The target was a restriction endonuclease type IV Mrr domain-containing protein from Bacteroidota.

Target sequence, possibly a single domain: MLNENNIVSLLAEHLKRNGYKINQALLTHQQGIDIIAESTKHMLYIEAKGETSSKEDSDRYGDPFNNSQIISHVSRAILASMKILHDKPAGSKTKAGIALPDTPPHRDLVEKVFNPIKTLGIKVFFVSDKNVVEQ

Starting minibinder: DDDDADDADVDDEGEDADLPLSPADRQLLREFRRMLRIFRRLSRHSGSPAARRRARRKYRVLKIVFRWARSWLREQAAAQ

Predicted structure:
Amino acid sequence: MLNENNIVSLLAEHLKRNGYKINQALLTHQQGIDIIAESTKHMLYIEAKGETSSKEDSDRYGDPFNNSQIISHVSRAILASMKILHDKPAGSKTKAGIALPDTPPHRDLVEKVFNPIKTLGIKVFFVSDKNVVEQ
Amino acid sequence: DDDDADDADVDDEGEDADLPLSPADRQLLREFRRMLRIFRRLSRHSGSPAARRRARRKYRVLKIVFRWARSWLREQAAAQ
């Protein structure tokens, strides 16, 4: 499983390969935008969510990924992206994105609202140990 | 008909009163409603017709995301 620090690190490396300078990559519980990256054309602001799991070895306590938690995380990331896109000055070239674990629960939920997310101007990145997929 | 006639769930957080949501999830839906009201206002009062049309489109689309989130949160809470 990928914690948020893994998601941030893997995505930052991906963005560097795609021509971004990484201005900020938060790897702790600090407040703020998880990744701020700069290209020659724009600033990209990304909220990242790692996997959270209760790993309990007893029966019935290895709770599976709670869909309510995933929905809340994705919804908060979408809202944060909209605030960034709305609040930044009109003269700035601002882009926003969300970074999520590349797992079936995250993919399935995002795909139900993918066209709305794109229409809102929000980039989506799915991150795994092996690669980053930009949607 | 008008988009406003269909917006009771958007405008009235009392519509959430029967949902078994956590306080954090209620706050999330409240924040969504605040953003929706901003885009609806812009769709009516921004300076250019193009800006108003863009804001209306964003309002409609964000409404879809809000309804998706609210519906899934309700469904997950009821399943517990």

All structures and outcomes here came from computation, and none was measured in the laboratory.

## Variant 1: Met35 and Gln80

The first variant put serine in place of Met35, in the binder's second helix, and aspartate in place of Gln80, at its tail. Met35 had rested against the target's Lys83, while Gln80 had no lasting contact.

Computed binding went down. Ser35 only grazed the target's Leu79, and the binder's Trp72 lost its packing against target residues Leu109 and Lys112. Since the tail stayed free, the likelier cause was losing methionine's long, nonpolar reach.

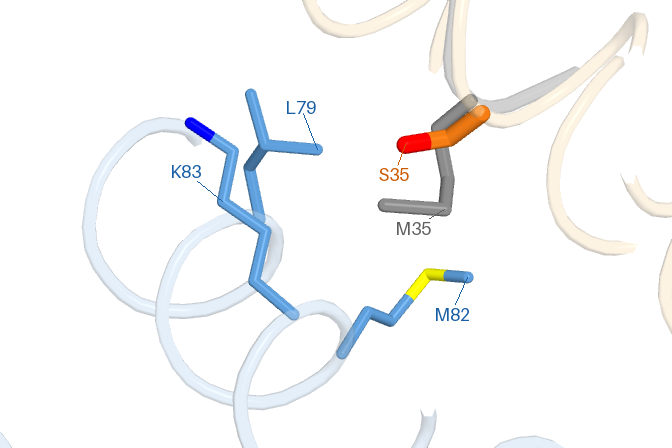
Serine (orange) in place of Met35 (gray), with target residues Leu79, Met82 and Lys83 in blue. Here and below, any dashes link polar atoms that lie close in one sampled model; the text goes by what most predictions agree on, which may be fewer bonds.

## Variant 2: Leu28 and Leu42

Next came serine in place of Leu28 and lysine in place of Leu42. Leu28 had lain against the target's Ser75 and Arg76, and Leu42 had just brushed its His86.

This variant scored below the starting design and could not be placed reliably on the target. Making both leucines polar may have cost hydrophobic packing, though neither mutation could be blamed alone.

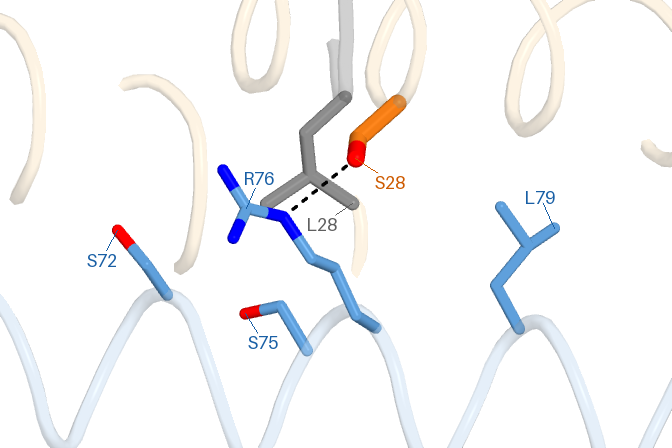
Serine in place of Leu28, with target residues Ser72, Ser75, Arg76 and Leu79.

## Variant 3: Phe32 and Val61

This variant had asparagine in place of Phe32 and, in the third helix, tyrosine in place of Val61. Phe32 had touched the target's Ser75, and Val61 its Pro116, Thr119 and Leu120.

The pair lowered computed binding. Asn32 met the target's Leu79, while Tyr61 kept Thr119 and Leu120 but lost Pro116. Some packing appeared elsewhere, but hydrogen bonds to the target's Ser72 and Arg76 vanished. Removing one ring and adding another may have shifted how the helices sat.

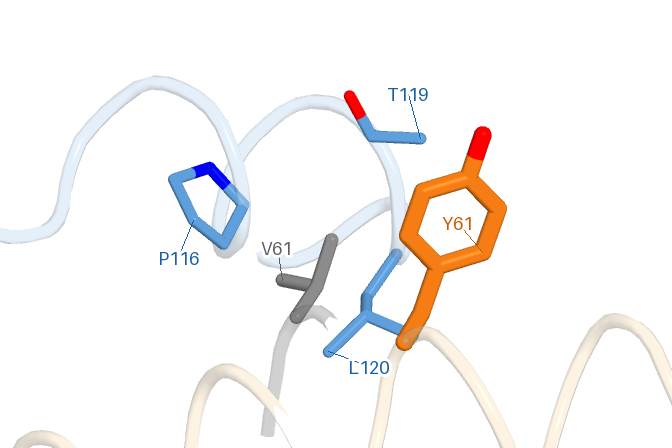
Tyrosine in place of Val61, with target residues Pro116, Thr119 and Leu120.

## Variant 4: Glu31

Here the only mutation was aspartate in place of Glu31, which had leaned on the target's Leu79 and formed a salt bridge with its Lys83.

Computed binding was essentially unchanged. The shorter Asp31 kept Leu79 but lost the bridge, suggesting that this particular pairing was dispensable. The mutation was not kept.

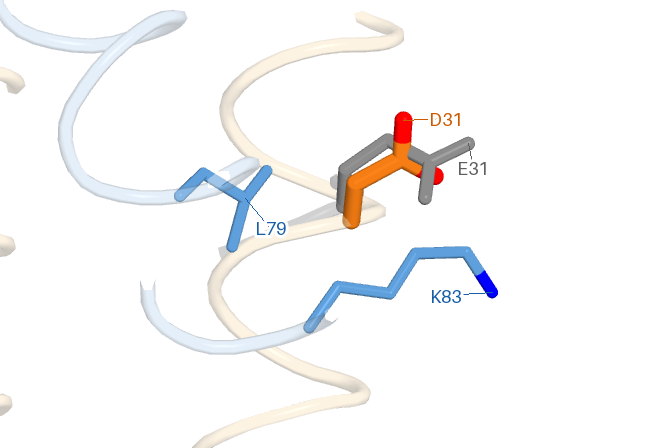
Aspartate in place of Glu31, with target residues Leu79 and Lys83.

## Variant 5: Glu31 again

Glutamine in place of Glu31 altered the same partner of the target's Leu79 and Lys83, this time preserving length and removing charge.

The variant scored below the starting design. Gln31 also kept Leu79 without the bridge, and the binder's Ile64 left the target's Pro116. Given aspartate's result, a negative charge near the target's basic residues may have mattered more than the bridge itself.

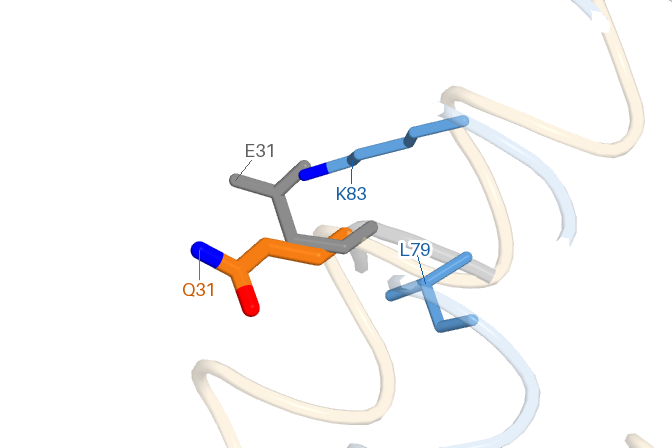
Glutamine in place of Glu31, with target residues Leu79 and Lys83.

## Variant 6: Lys58

In the third helix, isoleucine went in place of Lys58, which had made only glancing contact with the target's Leu120.

Computed binding went up sharply, and this became the best design so far. Ile58 nestled against the target's Leu85 and Leu120, and the binder's Arg54 gained a hydrogen bond to the Leu85 backbone. Binder residues Met35 and Phe39 also reached the target's His86, although Asp25 lost its salt bridge to the target's Arg76. A branched hydrocarbon probably suited the leucine patch far better than a charged lysine.

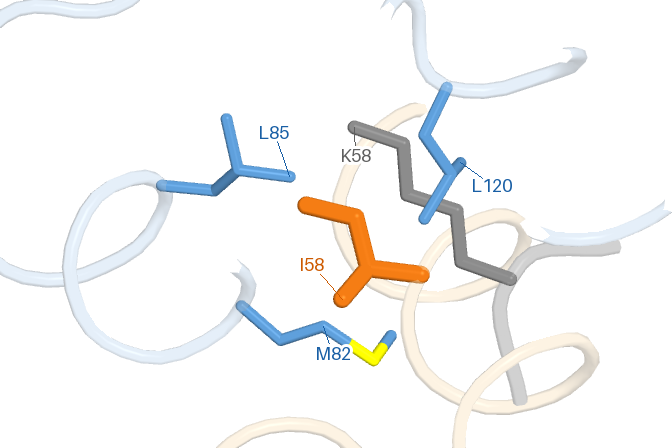
Isoleucine in place of Lys58, with target residues Met82, Leu85 and Leu120.

## Variant 7: Leu28 and Ile58

That design then received methionine in place of Leu28 and alanine in place of Ile58. Leu28 had been touching the target's Arg76, and Ile58 its Leu85 and Leu120.

The result scored far below the best design so far, with no dependable model of the complex. Alanine was plausibly too small to cover the leucine patch, though the methionine may have contributed.

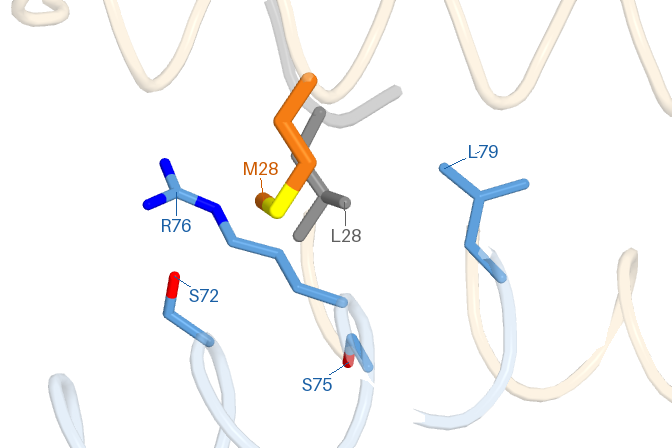
Methionine in place of Leu28, with target residues Ser72, Ser75, Arg76 and Leu79.

## Variant 8: Glu31 and Phe32

Leucine went in place of both Glu31 and Phe32. In the best design so far, Glu31 only skimmed the target's Arg76 and Leu79, while Phe32 pressed against its Ser75 and Leu79.

Computed binding fell steeply, and the binder's position became uncertain. The missing charge, the missing aromatic ring or both could have been responsible.

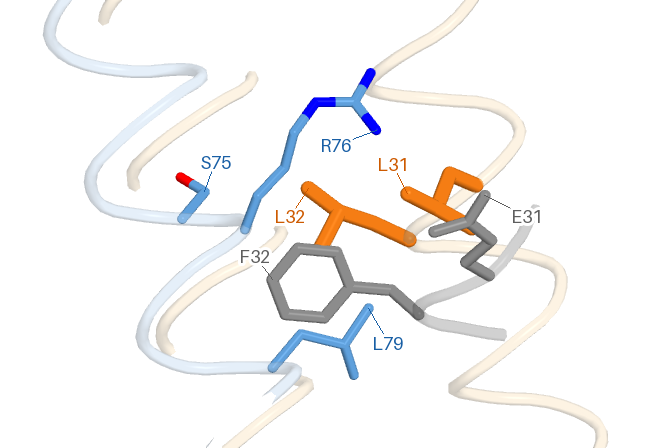
Leucines in place of Glu31 and Phe32, with target residues Ser75, Arg76 and Leu79.

## Variant 9: Ala24 and Glu31

This variant combined tyrosine in place of Ala24 with aspartate in place of Glu31. Ala24 had made a backbone hydrogen bond to the target's Arg76, and Glu31 had lightly touched Arg76 and Leu79.

It scored far below the best design so far. Tyr24 lay against the target's Ser72 without the backbone bond, and Asp31 formed a salt bridge with Arg76. Farther off, the binder's Trp68 lost packing with the target's Ile78 and a hydrogen bond to its Leu109 backbone. Aspartate alone had been tolerated in the starting design, so the bulky tyrosine was the likelier cause.

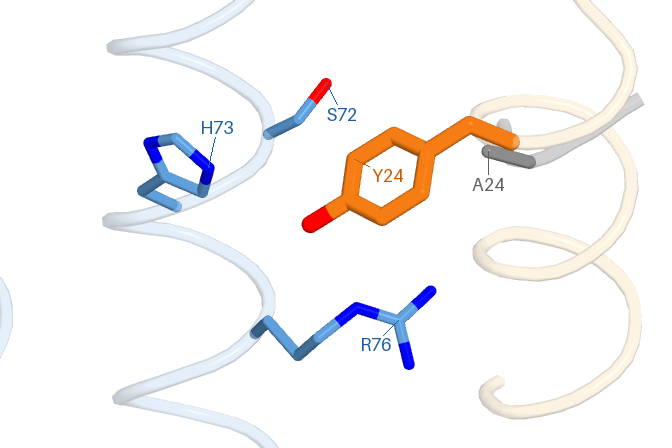
Tyrosine in place of Ala24, with target residues Ser72, His73 and Arg76.

## Variant 10: Leu42 and Arg54

Tyrosine in place of Leu42 came with leucine in place of Arg54. Leu42 had scarcely reached the target's His86, whereas Arg54 had bonded to its Leu85 backbone and rested on its Ala90.

Computed binding dropped. Tyr42 did settle against His86, but Leu54 only brushed Leu85 and His86, and hydrogen bonds to the target's Ser72 and Arg76 were lost. A leucine side chain cannot donate arginine's hydrogen bond, and that loss may have outweighed the new packing.

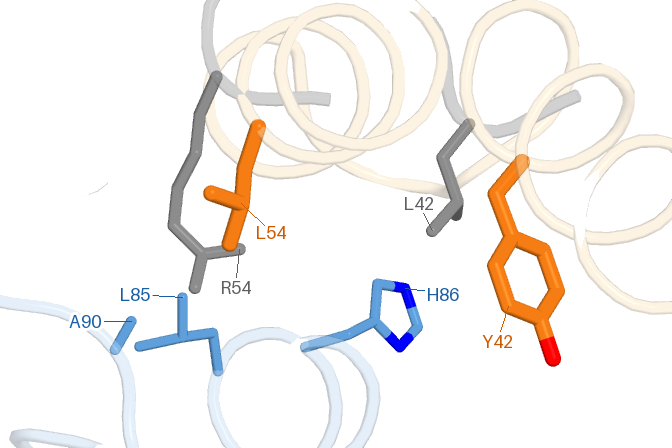
Leucine in place of Arg54 and tyrosine in place of Leu42, with target residues Leu85, His86 and Ala90.

## Variant 11: Trp72 and Gln76

Late in the third helix, leucine went in place of Trp72 and glutamate in place of Gln76. Trp72 had contacted the target's Ile71 and Leu109, and Gln76 its Ser68 and Ile71.

This variant scored above the best design so far, and both mutations were carried forward alongside Ile58. Leu72 held only Ile71. Glu76 retained the glutamine's contacts and added packing and a hydrogen bond with the target's Asn67. A carboxylate accepts hydrogen bonds well, which could explain the gain, but neither mutation was tested alone.

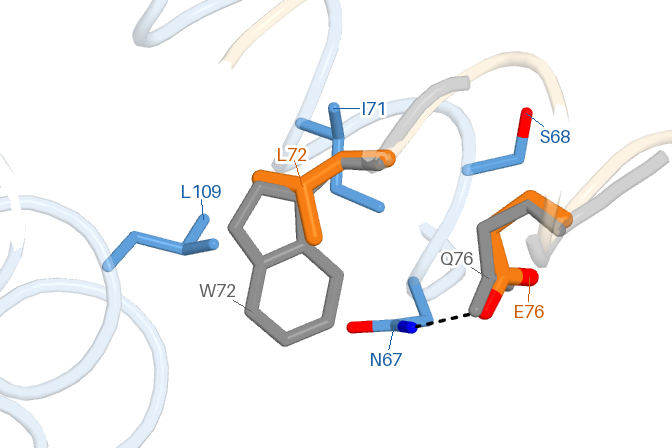
Glutamate in place of Gln76 and leucine in place of Trp72, with target residues Asn67, Ser68, Ile71 and Leu109.

## Variant 12: Phe39

The next mutation was valine in place of Phe39, whose ring had lain against the target's His86.

Computed binding went down a long way. Val39 found no stable partner, and despite some new packing elsewhere, the binder's Arg54 let go of the target's Leu85 and Ala90. The large ring probably steadied this end of the interface in a way the short valine could not.

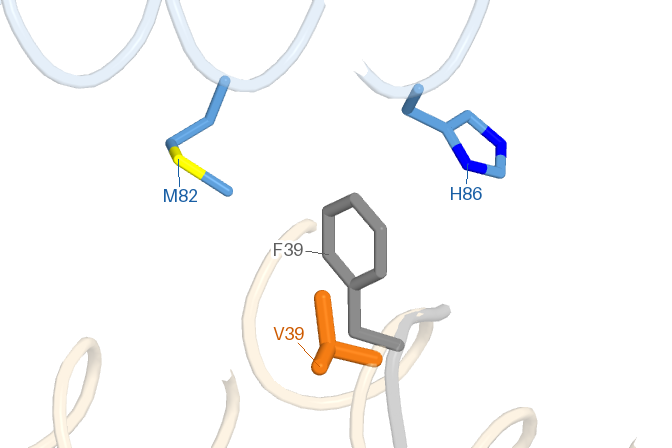
Valine in place of Phe39, with target residues Met82 and His86.

## Variant 13: Ile64

Phenylalanine went in place of Ile64, which had sat against the target's Pro116.

The variant scored about level with the best design so far and was not kept. Phe64 touched the target's Val113 as well as Pro116, but the added hydrophobic contact apparently brought no net benefit.

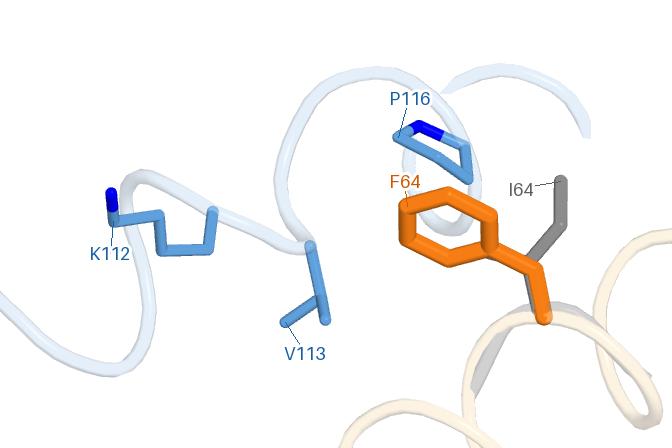
Phenylalanine in place of Ile64, with target residues Lys112, Val113 and Pro116.

## Variant 14: Ser46 and Ile64

Phenylalanine in place of Ile64 returned, now with alanine in place of Ser46. Ile64 had touched the target's Pro116, while Ser46, in a loop, had no regular partner.

Again computed binding held steady, and neither mutation was retained. Phe64 met the target's Val113 and Pro116 as before, and Ala46 stayed unengaged, which probably explained why it added nothing.

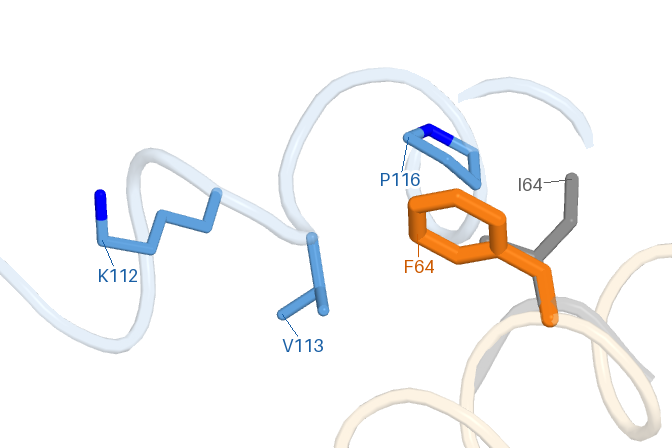
Phenylalanine in place of Ile64, shown with the target's Lys112, Val113 and Pro116.

## Variant 15: Glu13

In the first helix, aspartate went in place of Glu13, a residue with no persistent target contact.

Computed binding stayed about where it was, and Glu13 remained. Asp13 made no lasting contact either, so shortening the acid presumably left the interface alone.

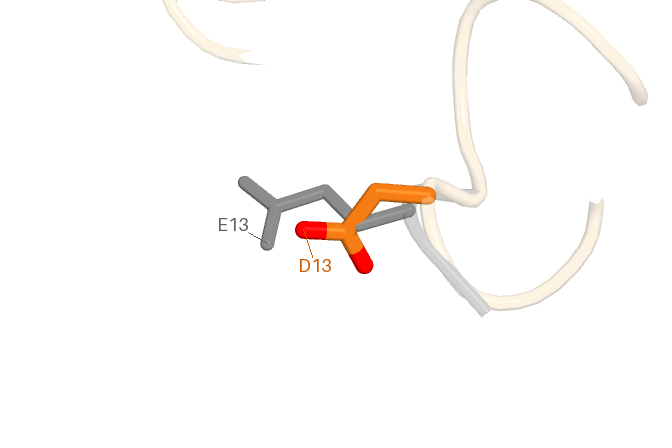
Aspartate in place of Glu13, with no target residue close enough to draw.

## Variant 16: Leu19

Valine in place of Leu19 changed a loop residue that had no consistent hold on the target.

The variant roughly tied with the best design so far and was set aside. Val19 was equally unengaged, so the smaller side chain probably had no target packing to lose.

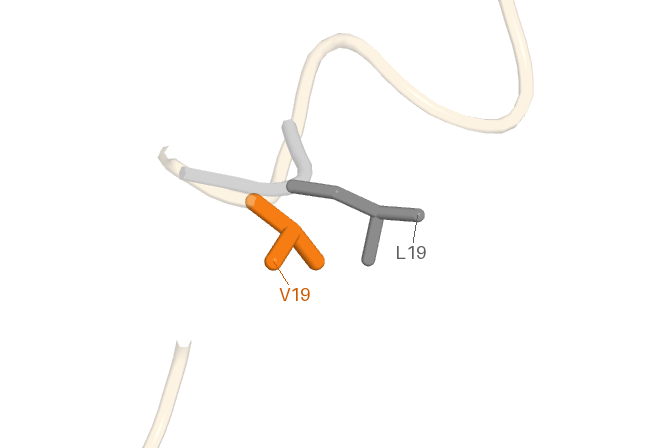
Valine in place of Leu19, with no target residue nearby.

## Variant 17: Val10

Isoleucine went in place of Val10, another loop residue without a stable target partner.

There was no appreciable change in computed binding, and valine stayed. Ile10 also lacked a partner, suggesting that extra hydrocarbon did little without a target surface to cover.

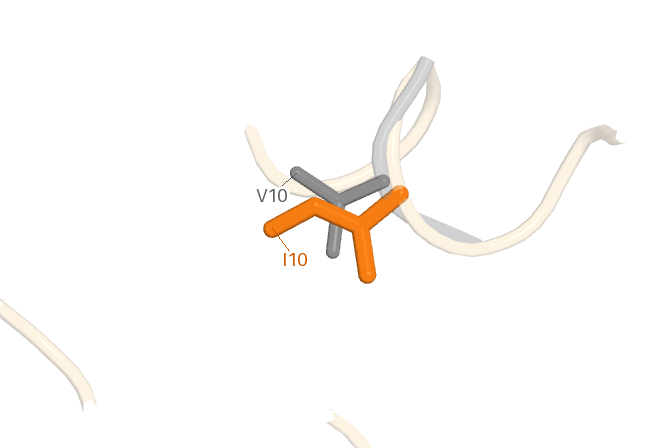
Isoleucine in place of Val10, with no target residue near enough to show.

## Variant 18: Leu72

Back at the interface, glutamate went in place of Leu72, which had rested on the target's Ile71.

Computed binding was much the same, so leucine was kept. Glu72 touched the target's Ile71 and Leu109 and formed a salt bridge with its Lys112, which the binder's Trp68 now also contacted. The cost of drawing charges out of water may have offset these additions.

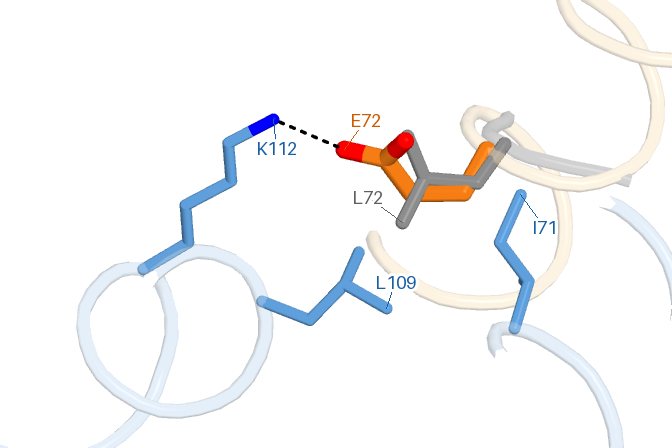
Glutamate in place of Leu72, with target residues Ile71, Leu109 and Lys112.

## Variant 19: Leu72 again

Arginine in place of Leu72 brought the opposite charge to the same neighbor of the target's Ile71.

It scored on a par with the best design so far and was not adopted. Arg72 lay against the target's Ile71 and Leu109, while the binder's Glu31 and Glu76 lost their polar links to target residues Lys83 and Asn67, respectively. With either charge tolerated, position 72 seemed mainly to supply a stretch of hydrocarbon against Ile71.

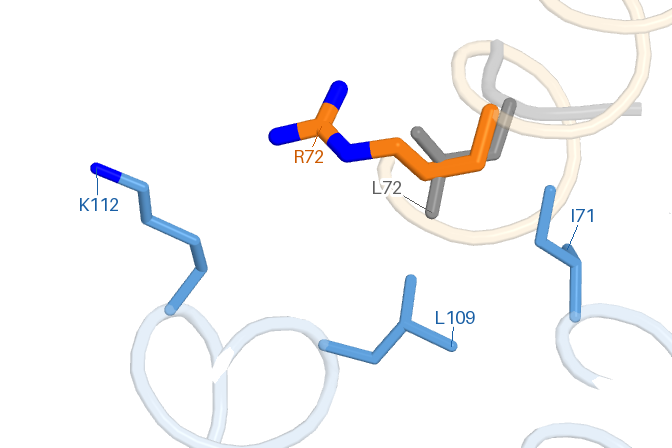
Arginine in place of Leu72, with target residues Ile71, Leu109 and Lys112.

## What the predictions favored

The best design overall was variant 11, with isoleucine in place of Lys58, leucine in place of Trp72 and glutamate in place of Gln76. It scored far above the start, and its interface was predicted with confidence.

Final sequence: DDDDADDADVDDEGEDADLPLSPADRQLLREFRRMLRIFRRLSRHSGSPAARRRARRIYRVLKIVFRWARSLLREEAAAQ

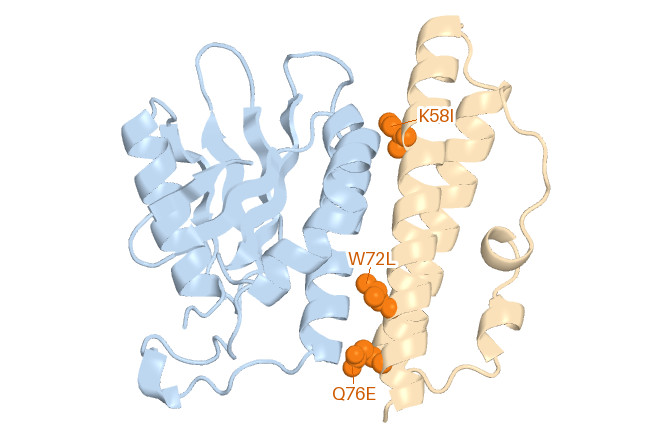
The whole final complex, with the target pale blue, the binder pale orange and side chains that differ from the start as orange spheres.

Above all, the predictions favored a substantial hydrophobic side chain at binder position 58, against the target's Leu85 and Leu120, and an aromatic ring at 39, against its His86. Binder residues Val61, Leu62, Ile64, Val65, Trp68 and Leu73 continued this nonpolar face across the target's Ile71, Ile78, Met82, Leu109 and Pro116, although most were never mutated.

Paired mutations gave less certain support for leucine at 28, phenylalanine at 32, methionine at 35 and compact residues at 24 and 61. They also pointed to hydrogen bonds at both ends of the interface, from Arg54 to the target's Leu85 backbone and from Glu76 to its Asn67. An acid was preferred at 31, whereas 64 accepted a larger hydrophobe and 72 either charge.

The changes to avoid, by these predictions, were shrinking the nonpolar contact residues of the second helix or making them polar, trimming Ile58, and adding bulk at 24 or 61. Conservative mutations away from the interface made no evident difference, and an extra contact or salt bridge was no guarantee of higher computed binding.